# Reading a nanobody interface, edit by edit

Our target is a PBS lyase from an unclassified Methanoculleus, possibly just one domain of it: MFIAALDHDEAPYRWGAAEALGRMRDERAVEPLIKRLHDDDWRVRLKAAWSLGQIGDPRALPHLRRLMKDRSEAVADMAGEAVRGIQTRMLRKRKED

Our starting binder is this nanobody: QVQLQESGGGSVQAGGSLTLSCAASGYTDYLFAMGWFRQAPGKENEGVAAISSYTGKTTYADSVKGRFTISRDNAKDTVYLRMNSLKPEDTAIYYCASLMLAILSREFYRYWGQGTQVTVSS

Backbone model:
């Protein structure tokens, strides 16, 4: 349901879906959310980056690093926070194993 | 869910100092930013300071720059607001808030505490 809404014509539906998928932390959303990092709308890009950070899958890291150069300062900052969040949780998970 | 508990408020004379604390509990590993907002009687709620959990980036309102310092103890999921050179106009209820990003905008607001009173007398 929310994965399909990532392709909605109107940006508020796309950014709402992106946020919801991040709250669910469903790993199936990773690749659809990576696609939304190139969305025309800055809020969609920001919410996708936040959500990828919440999910924590390392597949997102190269894409989030590129997003750190985004023309929106808020999006670039979110990408940096998500990169560091994913890296930190990878180290924590390693220690628990 | 995340729960936020403020502490450290009180009364102090102008020129004095206070440190506020905000302890977070719940799903705290996923908190990307925390900050402080304040509301004086009859005034609009305003952002004071915010800090990013992983990068440590800070943001301050112009009215508090140089006087207030926000910091975070990641081991305790606790954020502090050290307030120096306090003025009567700093009198307000201070709310700890969880944010998606360290920006002083209510748009990125997720959760907030019940508030703690700071009173600065002449």
């Amino acid at each position: 349901m929310f994965i399909a809404a990532l392709d909605h014509d109107e940006a508020p539906y796309r950014w709402g879906a992106a946020e919801a998928l991040g709250r669910m932390r469903d790993e199936r959303a990773v690749e659809p959310l990576i696609k939304r990092l190139h969305d025309d709308d800055w809020r969609v890009r920001l919410k996708a980056a936040w959500s990828l950070g919440q999910i924590g899958d390392p597949r997102a890291l190269p894409h989030l690093r590129r997003l750190m150069k985004d023309r929106s300062e808020a999006v670039a900052d979110m990408a940096g926070e998500a990169v560091r969040g994913i890296q930190t949780r990878m180290l924590r998970k390693r220690k628990e194993d | 869910q995340v729960q936020l508990q403020e502490s450290g408020g009180g009364s102090v004379q102008a020129g004095g100092s206070l440190t506020l604390s905000c302890a977070a509990s719940g799903y705290t590993d996923y908190l990307f930013a925390m900050g402080w907002f304040r509301q004086a009687p009859g005034k609009e709620n305003e952002g004071v300071a915010a800090i990013s959990s992983y990068t440590g980036k800070t943001t301050y309102a112009d009215s508090v720059k140089g006087r207030f310092t926000i910091s975070r103890d990641n081991a305790k999921d606790t954020v502090y607001l050290r307030m120096n050179s306090l003025k009567p106009e700093d009198t307000a209820i201070y709310y700890c808030a969880s944010l998606m990003l360290a920006i002083l905008s209510r748009e990125f607001y997720r959760y907030w505490g019940q508030g703690t009173q700071v009173t600065v007398s002449s």

Let's look at the site, numbering residues sequentially along each chain rather than by an antibody scheme. The target offers a largely helical surface, where hydrophobic W42, L46, W50 and M78 lie among many charged residues. The binder's CDR1 reaches target R25, W50, Q54 and R89. CDR2 gathers around target E81, while CDR3 stretches from target E19 and W42 across to A74 and M78.

Every structure and effect we discuss is a prediction, with the interface assessed by computer and nothing measured. We compare each design with the parent sequence, meaning the best one so far, and edits always refer to the binder.

## 1. Y30V/S52R/L101S/F108L

We begin with Y30V/S52R/L101S/F108L, and the modelled interface deteriorates drastically. In the parent sequence, binder Y30 rests against target R25, Q54 and R89, while S52 just grazes target E81. Binder L101 covers target A74, D77 and M78, and F108 meets target W42 and L46.

Afterwards, the model cannot place the nanobody reliably. Three side chains have shrunk and one has become long and charged, so we cannot single out a cause.

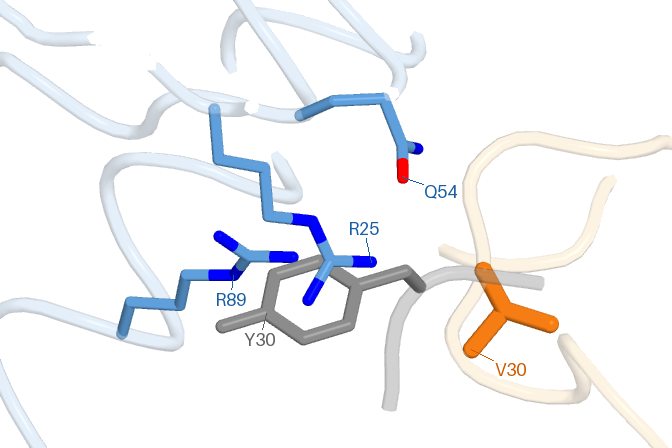
Binder edit Y30V beside target R25, Q54 and R89, with the old side chain in gray, the new one in orange and target residues in blue. Only one of the repeated predictions is pictured each time, with dashes for its possible hydrogen bonds; the text follows the consensus of the predictions, so the two can differ.

## 2. Y30D

With Y30D alone, the nanobody is far less likely to bind, by the model. The CDR1 tyrosine lies against target R25, Q54 and R89 and makes a backbone hydrogen bond to Q54. With aspartate, no dependable binding arrangement emerges.

You might expect a negative charge to suit two arginines. But tyrosine offers a broad face for long side chains to lean on, and a short carboxylate, costly to strip of water, probably cannot substitute for it.

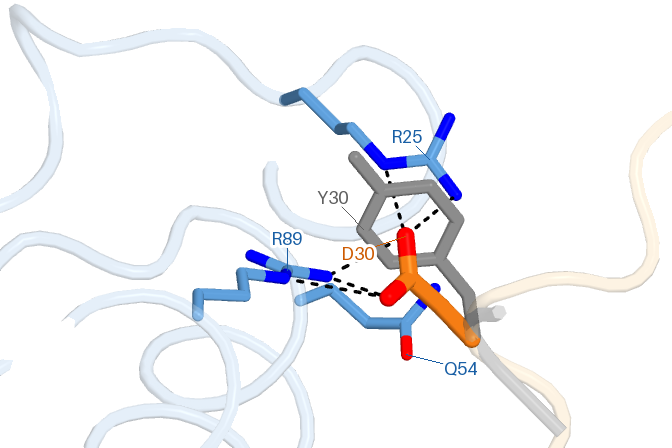
Binder edit Y30D near target R25, Q54 and R89.

## 3. L101M

L101M, in CDR3, is predicted to be neutral. Methionine keeps the leucine's contacts with target A74, D77 and M78 and also reaches L46. Both side chains are hydrophobic, and the extra reach may be offset by the cost of ordering a more flexible chain. We keep the parent sequence.

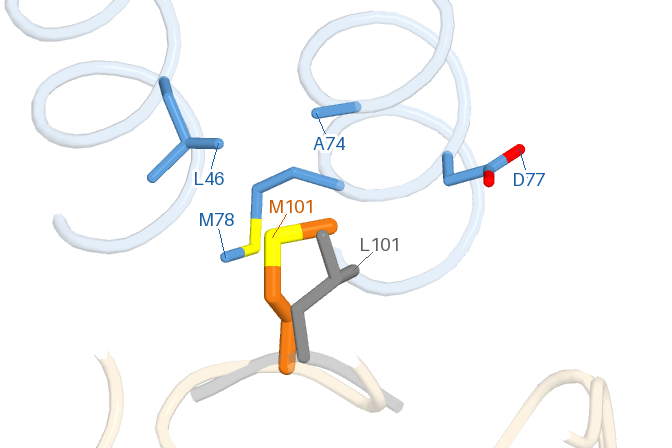
Binder edit L101M with target L46, A74, D77 and M78.

## 4. F32Y

Next comes F32Y, in CDR1, and predicted affinity rises. Phenylalanine sits against target W50, G53, E81 and A82. Tyrosine retains all of these, adds M78, and forms a hydrogen bond to the backbone of target G53.

A plausible reading is that the hydroxyl finds a polar partner without disturbing the ring, though one comparison cannot tell us how much that bond is worth. Y32 joins the parent sequence.

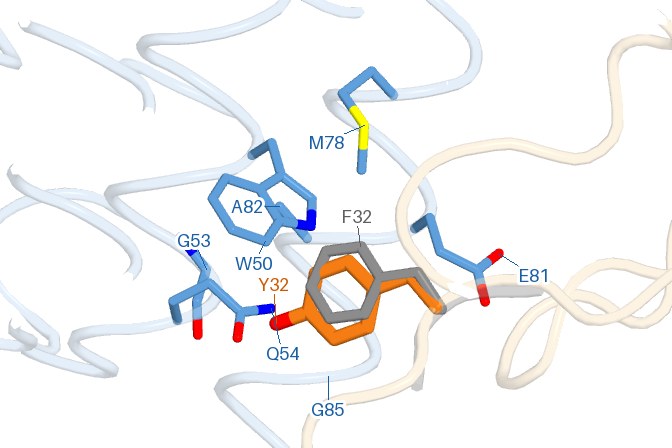
Binder edit F32Y among target W50, G53, Q54, M78, E81, A82 and G85.

## 5. L101V

When we make L101V, the modelled interaction gets stronger. Where leucine touches target A74, D77 and M78, valine touches only M78. Meanwhile binder F108, further along CDR3, gains a contact with target K47.

So the edited residue touches less, yet the design does better. Perhaps a compact, branched hydrophobic side chain lets the loop settle more comfortably than leucine or methionine does. We carry V101 forward.

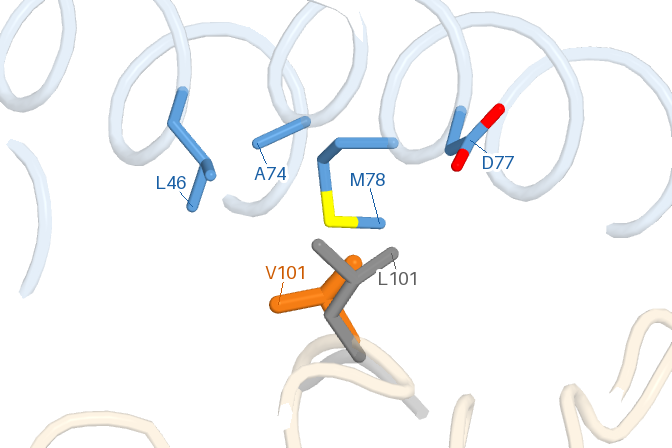
Binder edit L101V with target L46, A74, D77 and M78.

## 6. Y32F/S52W/Y54L/R110H

The combination Y32F/S52W/Y54L/R110H is predicted to be strongly deleterious. The binder shifts on the target. In the parent sequence, Y32 has broad contacts and hydrogen bonds to target G53 and R89, whereas F32 only brushes E81. Binder W52 reaches target D77 and M78 as well as the serine's partner, E81. Binder L54 keeps the backbone bond to target E81 but gives up G85 and T88. And H110 trades the arginine's salt bridge with target E19 for a hydrogen bond to R23.

Binder L31 picks up target W50 and Q54, while L99 loses W50 and F108 loses K47. Bulk at position 52 might drive the shift, but these edits cannot be disentangled.

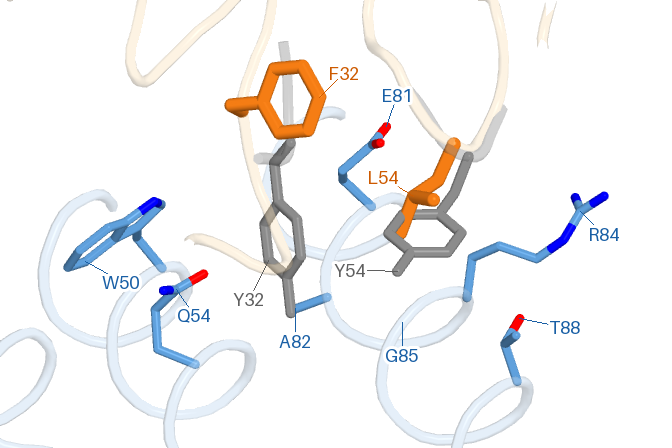
Binder edits Y54L and Y32F with target W50, Q54, E81, A82, R84, G85 and T88.

## 7. Y30I

Y30I makes the modelled interaction weaker. Isoleucine still touches target Q54, but the tyrosine's contacts with R25 and R89 disappear, as does its backbone bond to Q54. Binder F108 also loses target K47. Hydrophobicity alone seems insufficient in this setting, probably because the shorter side chain cannot span both arginines.

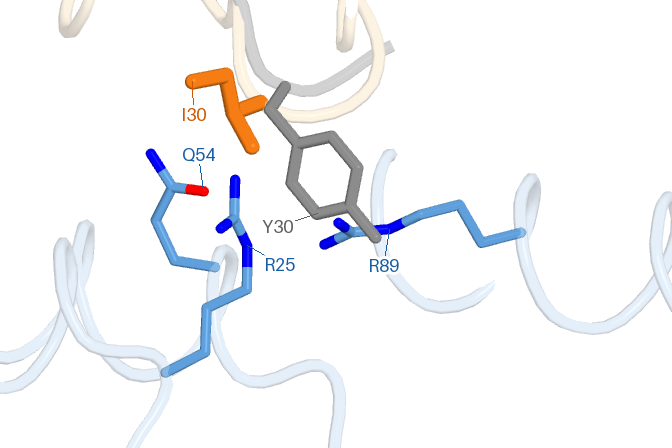
Binder edit Y30I beside target R25, Q54 and R89.

## 8. S52G

S52G, in CDR2, is predicted to be beneficial. Serine sits against target E81, and glycine hardly contacts it. Elsewhere, binder V101 now reaches target D77.

Removing the side chain may relieve crowding near E81, or give the backbone freedom to fit more closely. The contacts do not decide between these ideas. G52 becomes part of the parent sequence.

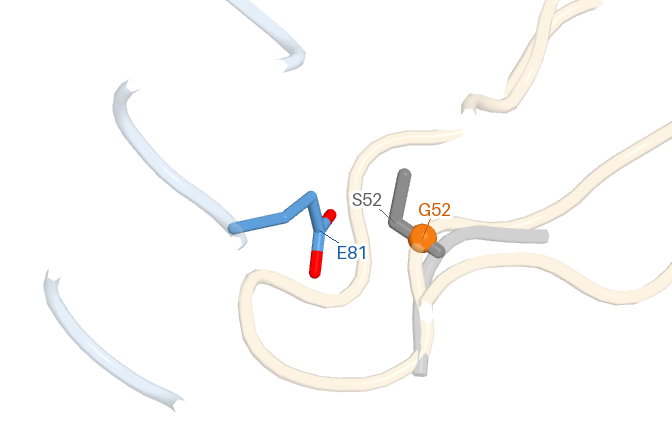
Binder edit S52G next to target E81.

## 9. Y30I

We return to Y30I, now alongside G52, and predicted affinity falls. This time isoleucine keeps both the contact and the backbone bond with target Q54, but it again lets go of R25 and R89. Binder D29 and Y32 lose their hydrogen bonds to target R89, and F108 loses K47. This suggests that, in this parent sequence, the tyrosine also helps hold its CDR1 neighbours near R89.

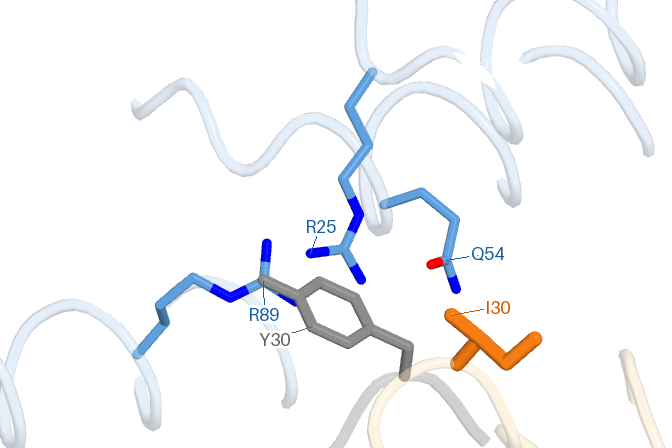
Binder edit Y30I with target R25, Q54 and R89.

## 10. G56I

With G56I, the modelled interface deteriorates sharply. Both glycine and isoleucine make only a glancing contact with target E81, so local contacts do not explain the result.

The changes appear in CDR1. Binder D29 loses its backbone bond to target R89 and its salt bridge with R92, and Y32 loses its bond to target G53. New contacts from binder T28 to target R25, and from L31 to W50, do not compensate. Glycine can adopt backbone angles that isoleucine resists, so the edit may strain the CDR2 turn and alter how the binder sits.

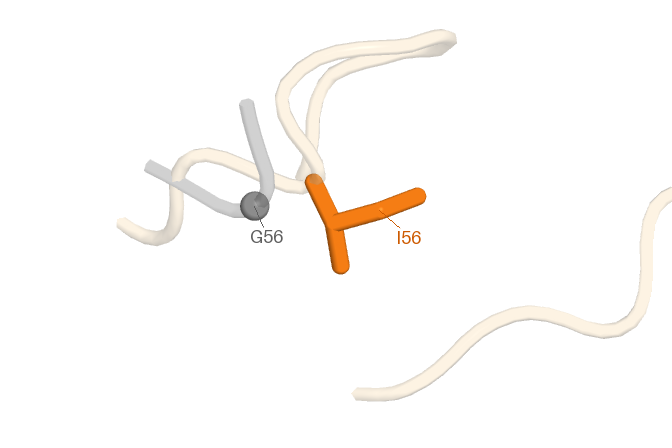
Binder edit G56I, with no target residue close enough to be drawn.

## 11. V101T

V101T leaves the nanobody less likely to bind, by the model. Valine touches target D77 and M78, whereas threonine keeps only M78, and binder F108 loses target K47.

These side chains have nearly the same shape, with a hydroxyl replacing a methyl group. That hydroxyl shows no hydrogen bond to the target, so we can infer that this position prefers to be nonpolar as well as compact.

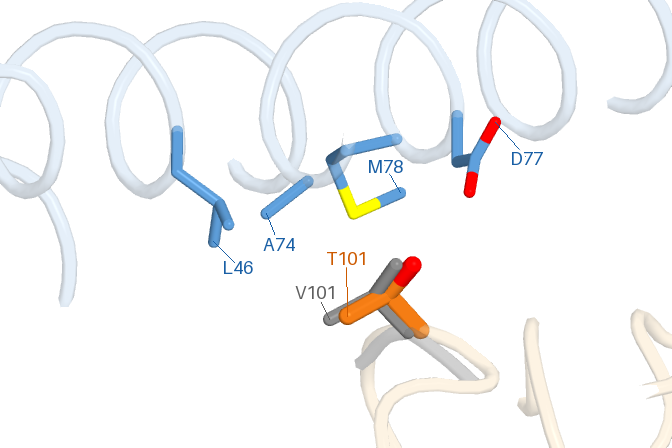
Binder edit V101T with target L46, A74, D77 and M78.

## 12. Y32K

For Y32K, predicted affinity stays about the same. Tyrosine contacts target W50, G53, M78, E81 and A82 and hydrogen bonds to G53 and R89. Lysine finds no lasting partner, even with acidic E81 nearby.

CDR1 appears to compensate. Binder D29 leaves target R89 and R92 for a salt bridge with R23 and a contact with W50, which binder L99 loses. Binder T28 gains a backbone bond to target R25. The ring therefore seems dispensable if the loop can rearrange, but with no gain we retain Y32.

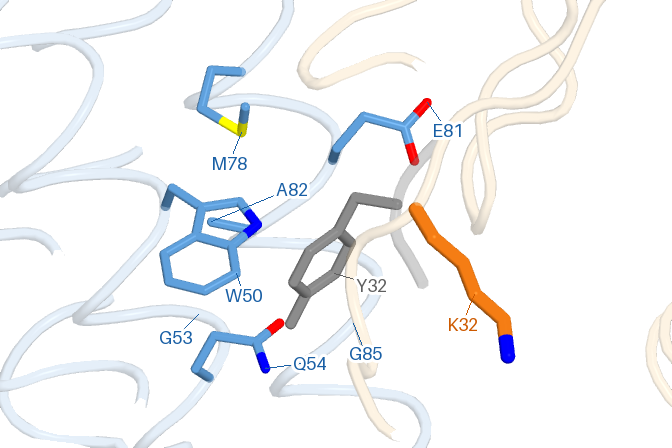
Binder edit Y32K among target W50, G53, Q54, M78, E81, A82 and G85.

## 13. Y54M

Now take Y54M, in CDR2: the modelled interaction gets weaker. Tyrosine lies along target R84, G85 and T88. Methionine preserves the backbone bond to E81 and touches E81, R84 and G85, but misses T88.

Binder Y32 gains target G85, while D29 loses its bond to R89 and F108 loses K47. Because glycine leaves the target helix exposed at G85, a flat ring probably covers this stretch better than a narrow, flexible chain.

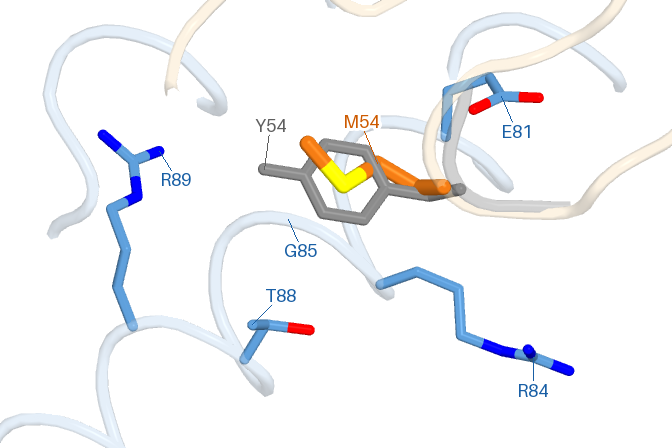
Binder edit Y54M with target E81, R84, G85, T88 and R89.

## 14. M100P

M100P, in CDR3, brings a steep fall in predicted affinity. Methionine extends across target E19, K47 and W50, while proline merely skims M78. Binder L99 loses target W50 and F108 loses K47. Binder R110 moves away from the like charge of target K47, but that does not rescue the design.

Proline both removes a long hydrophobic side chain and restricts the backbone. Either could matter, and the neighbouring losses suggest that the loop is disturbed.

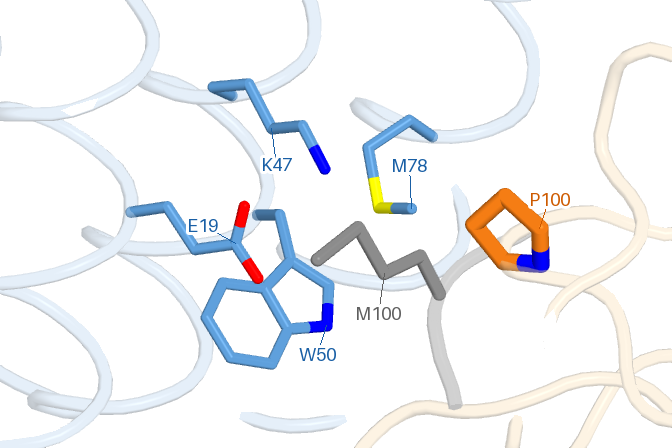
Binder edit M100P with target E19, K47, W50 and M78.

## 15. Y32F

Y32F on its own is predicted to be neutral. Phenylalanine keeps target G53, M78, E81 and A82, but loses W50 and the hydrogen bonds to G53 and R89. Binder D29 also loses its bond to target R89, and F108 loses K47.

Those losses do not account for the unchanged outcome. The hydroxyl's advantage in design 4 seems to depend on context, since the parent sequence has since acquired V101 and G52. We stay with tyrosine.

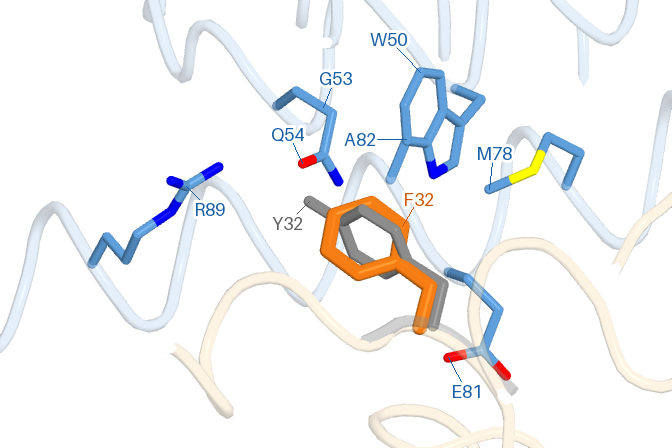
Binder edit Y32F with target W50, G53, Q54, M78, E81, A82 and R89.

## 16. Y30I/S53I/L99G/I103L

With Y30I/S53I/L99G/I103L, the modelled interface improves. Binder I30 gives up target R25 and R89, stays against Q54, and makes its backbone bond to W50 instead of Q54. Binder I53 preserves the serine's backbone bond to target E81. Binder G99 drops the leucine's contact with target W50, and L103 adds target E73 to the isoleucine's contact with A74.

Binder V101 and F108 both gain target A74. In exchange, D29 loses its salt bridge with target R92, Y32 its bond to R89, and M100 its contact with E19.

Recall that Y30I alone is deleterious twice. Perhaps removing the L99 side chain makes room for CDR1 to settle differently around target W50, but no edit here can claim individual credit. We carry all four forward.

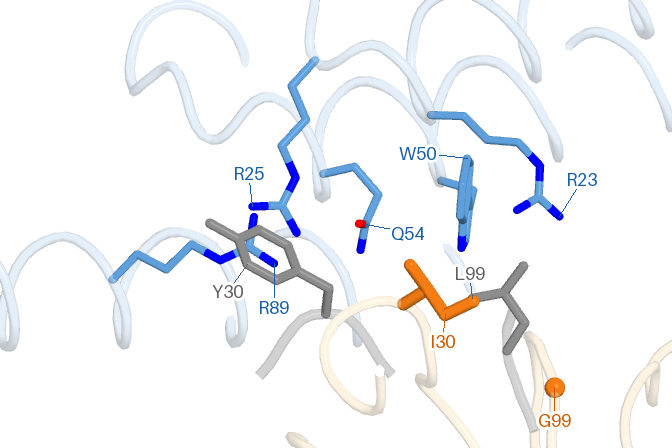
Binder edits Y30I and L99G with target R23, R25, W50, Q54 and R89.

## What this target asks of a binder

Design 16 is the best overall. It carries Y30I/F32Y/S52G/S53I/L99G/L101V/I103L, has a confidently modelled interface, and is predicted to bind far better than the starting nanobody.

Here is its sequence: QVQLQESGGGSVQAGGSLTLSCAASGYTDILYAMGWFRQAPGKENEGVAAIGIYTGKTTYADSVKGRFTISRDNAKDTVYLRMNSLKPEDTAIYYCASGMVALLSREFYRYWGQGTQVTVSS

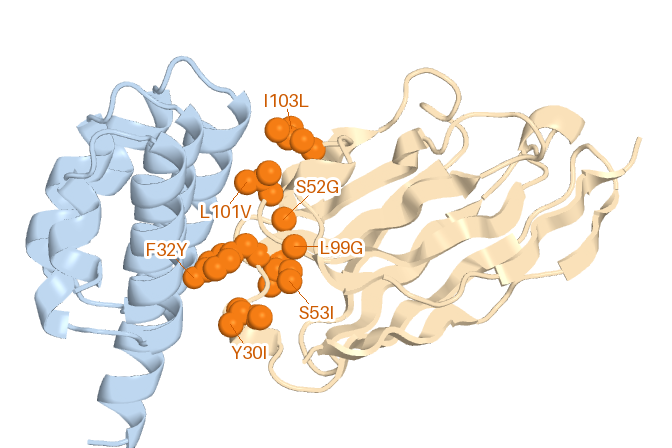
The final complex, with the target in pale blue, the binder in pale orange and side chains that differ from the start as orange spheres.

So what do the predictions favor? In CDR3, they favor nonpolar side chains: binder M100 against target K47 and W50, and a compact V101 against A74, D77 and M78. Binder L103 and F108 extend that coverage to target E73, W42 and L46, although neither is tested alone.

In CDR2, they favor an aromatic Y54 along target R84, G85 and T88, with glycine at binder positions 52 and 56. Target E81 receives backbone hydrogen bonds from binder positions 53 to 55. Salt bridges from binder K57, E107 and R110 to target D77, R43 and E19 persist, though their individual worth is unknown.

In CDR1, context matters. Binder Y32 fits against target W50, M78 and E81 and ends up hydrogen bonded to Q54, yet it can be replaceable. Position 30 prefers tyrosine in single edits, and isoleucine succeeds only alongside the other edits of design 16.

The predictions argue against aspartate at binder position 30, methionine at 54, isoleucine at 56, proline at 100 and polar threonine at 101. Above all, they favor loops that fit the surface together, even when an individual side chain touches less of it.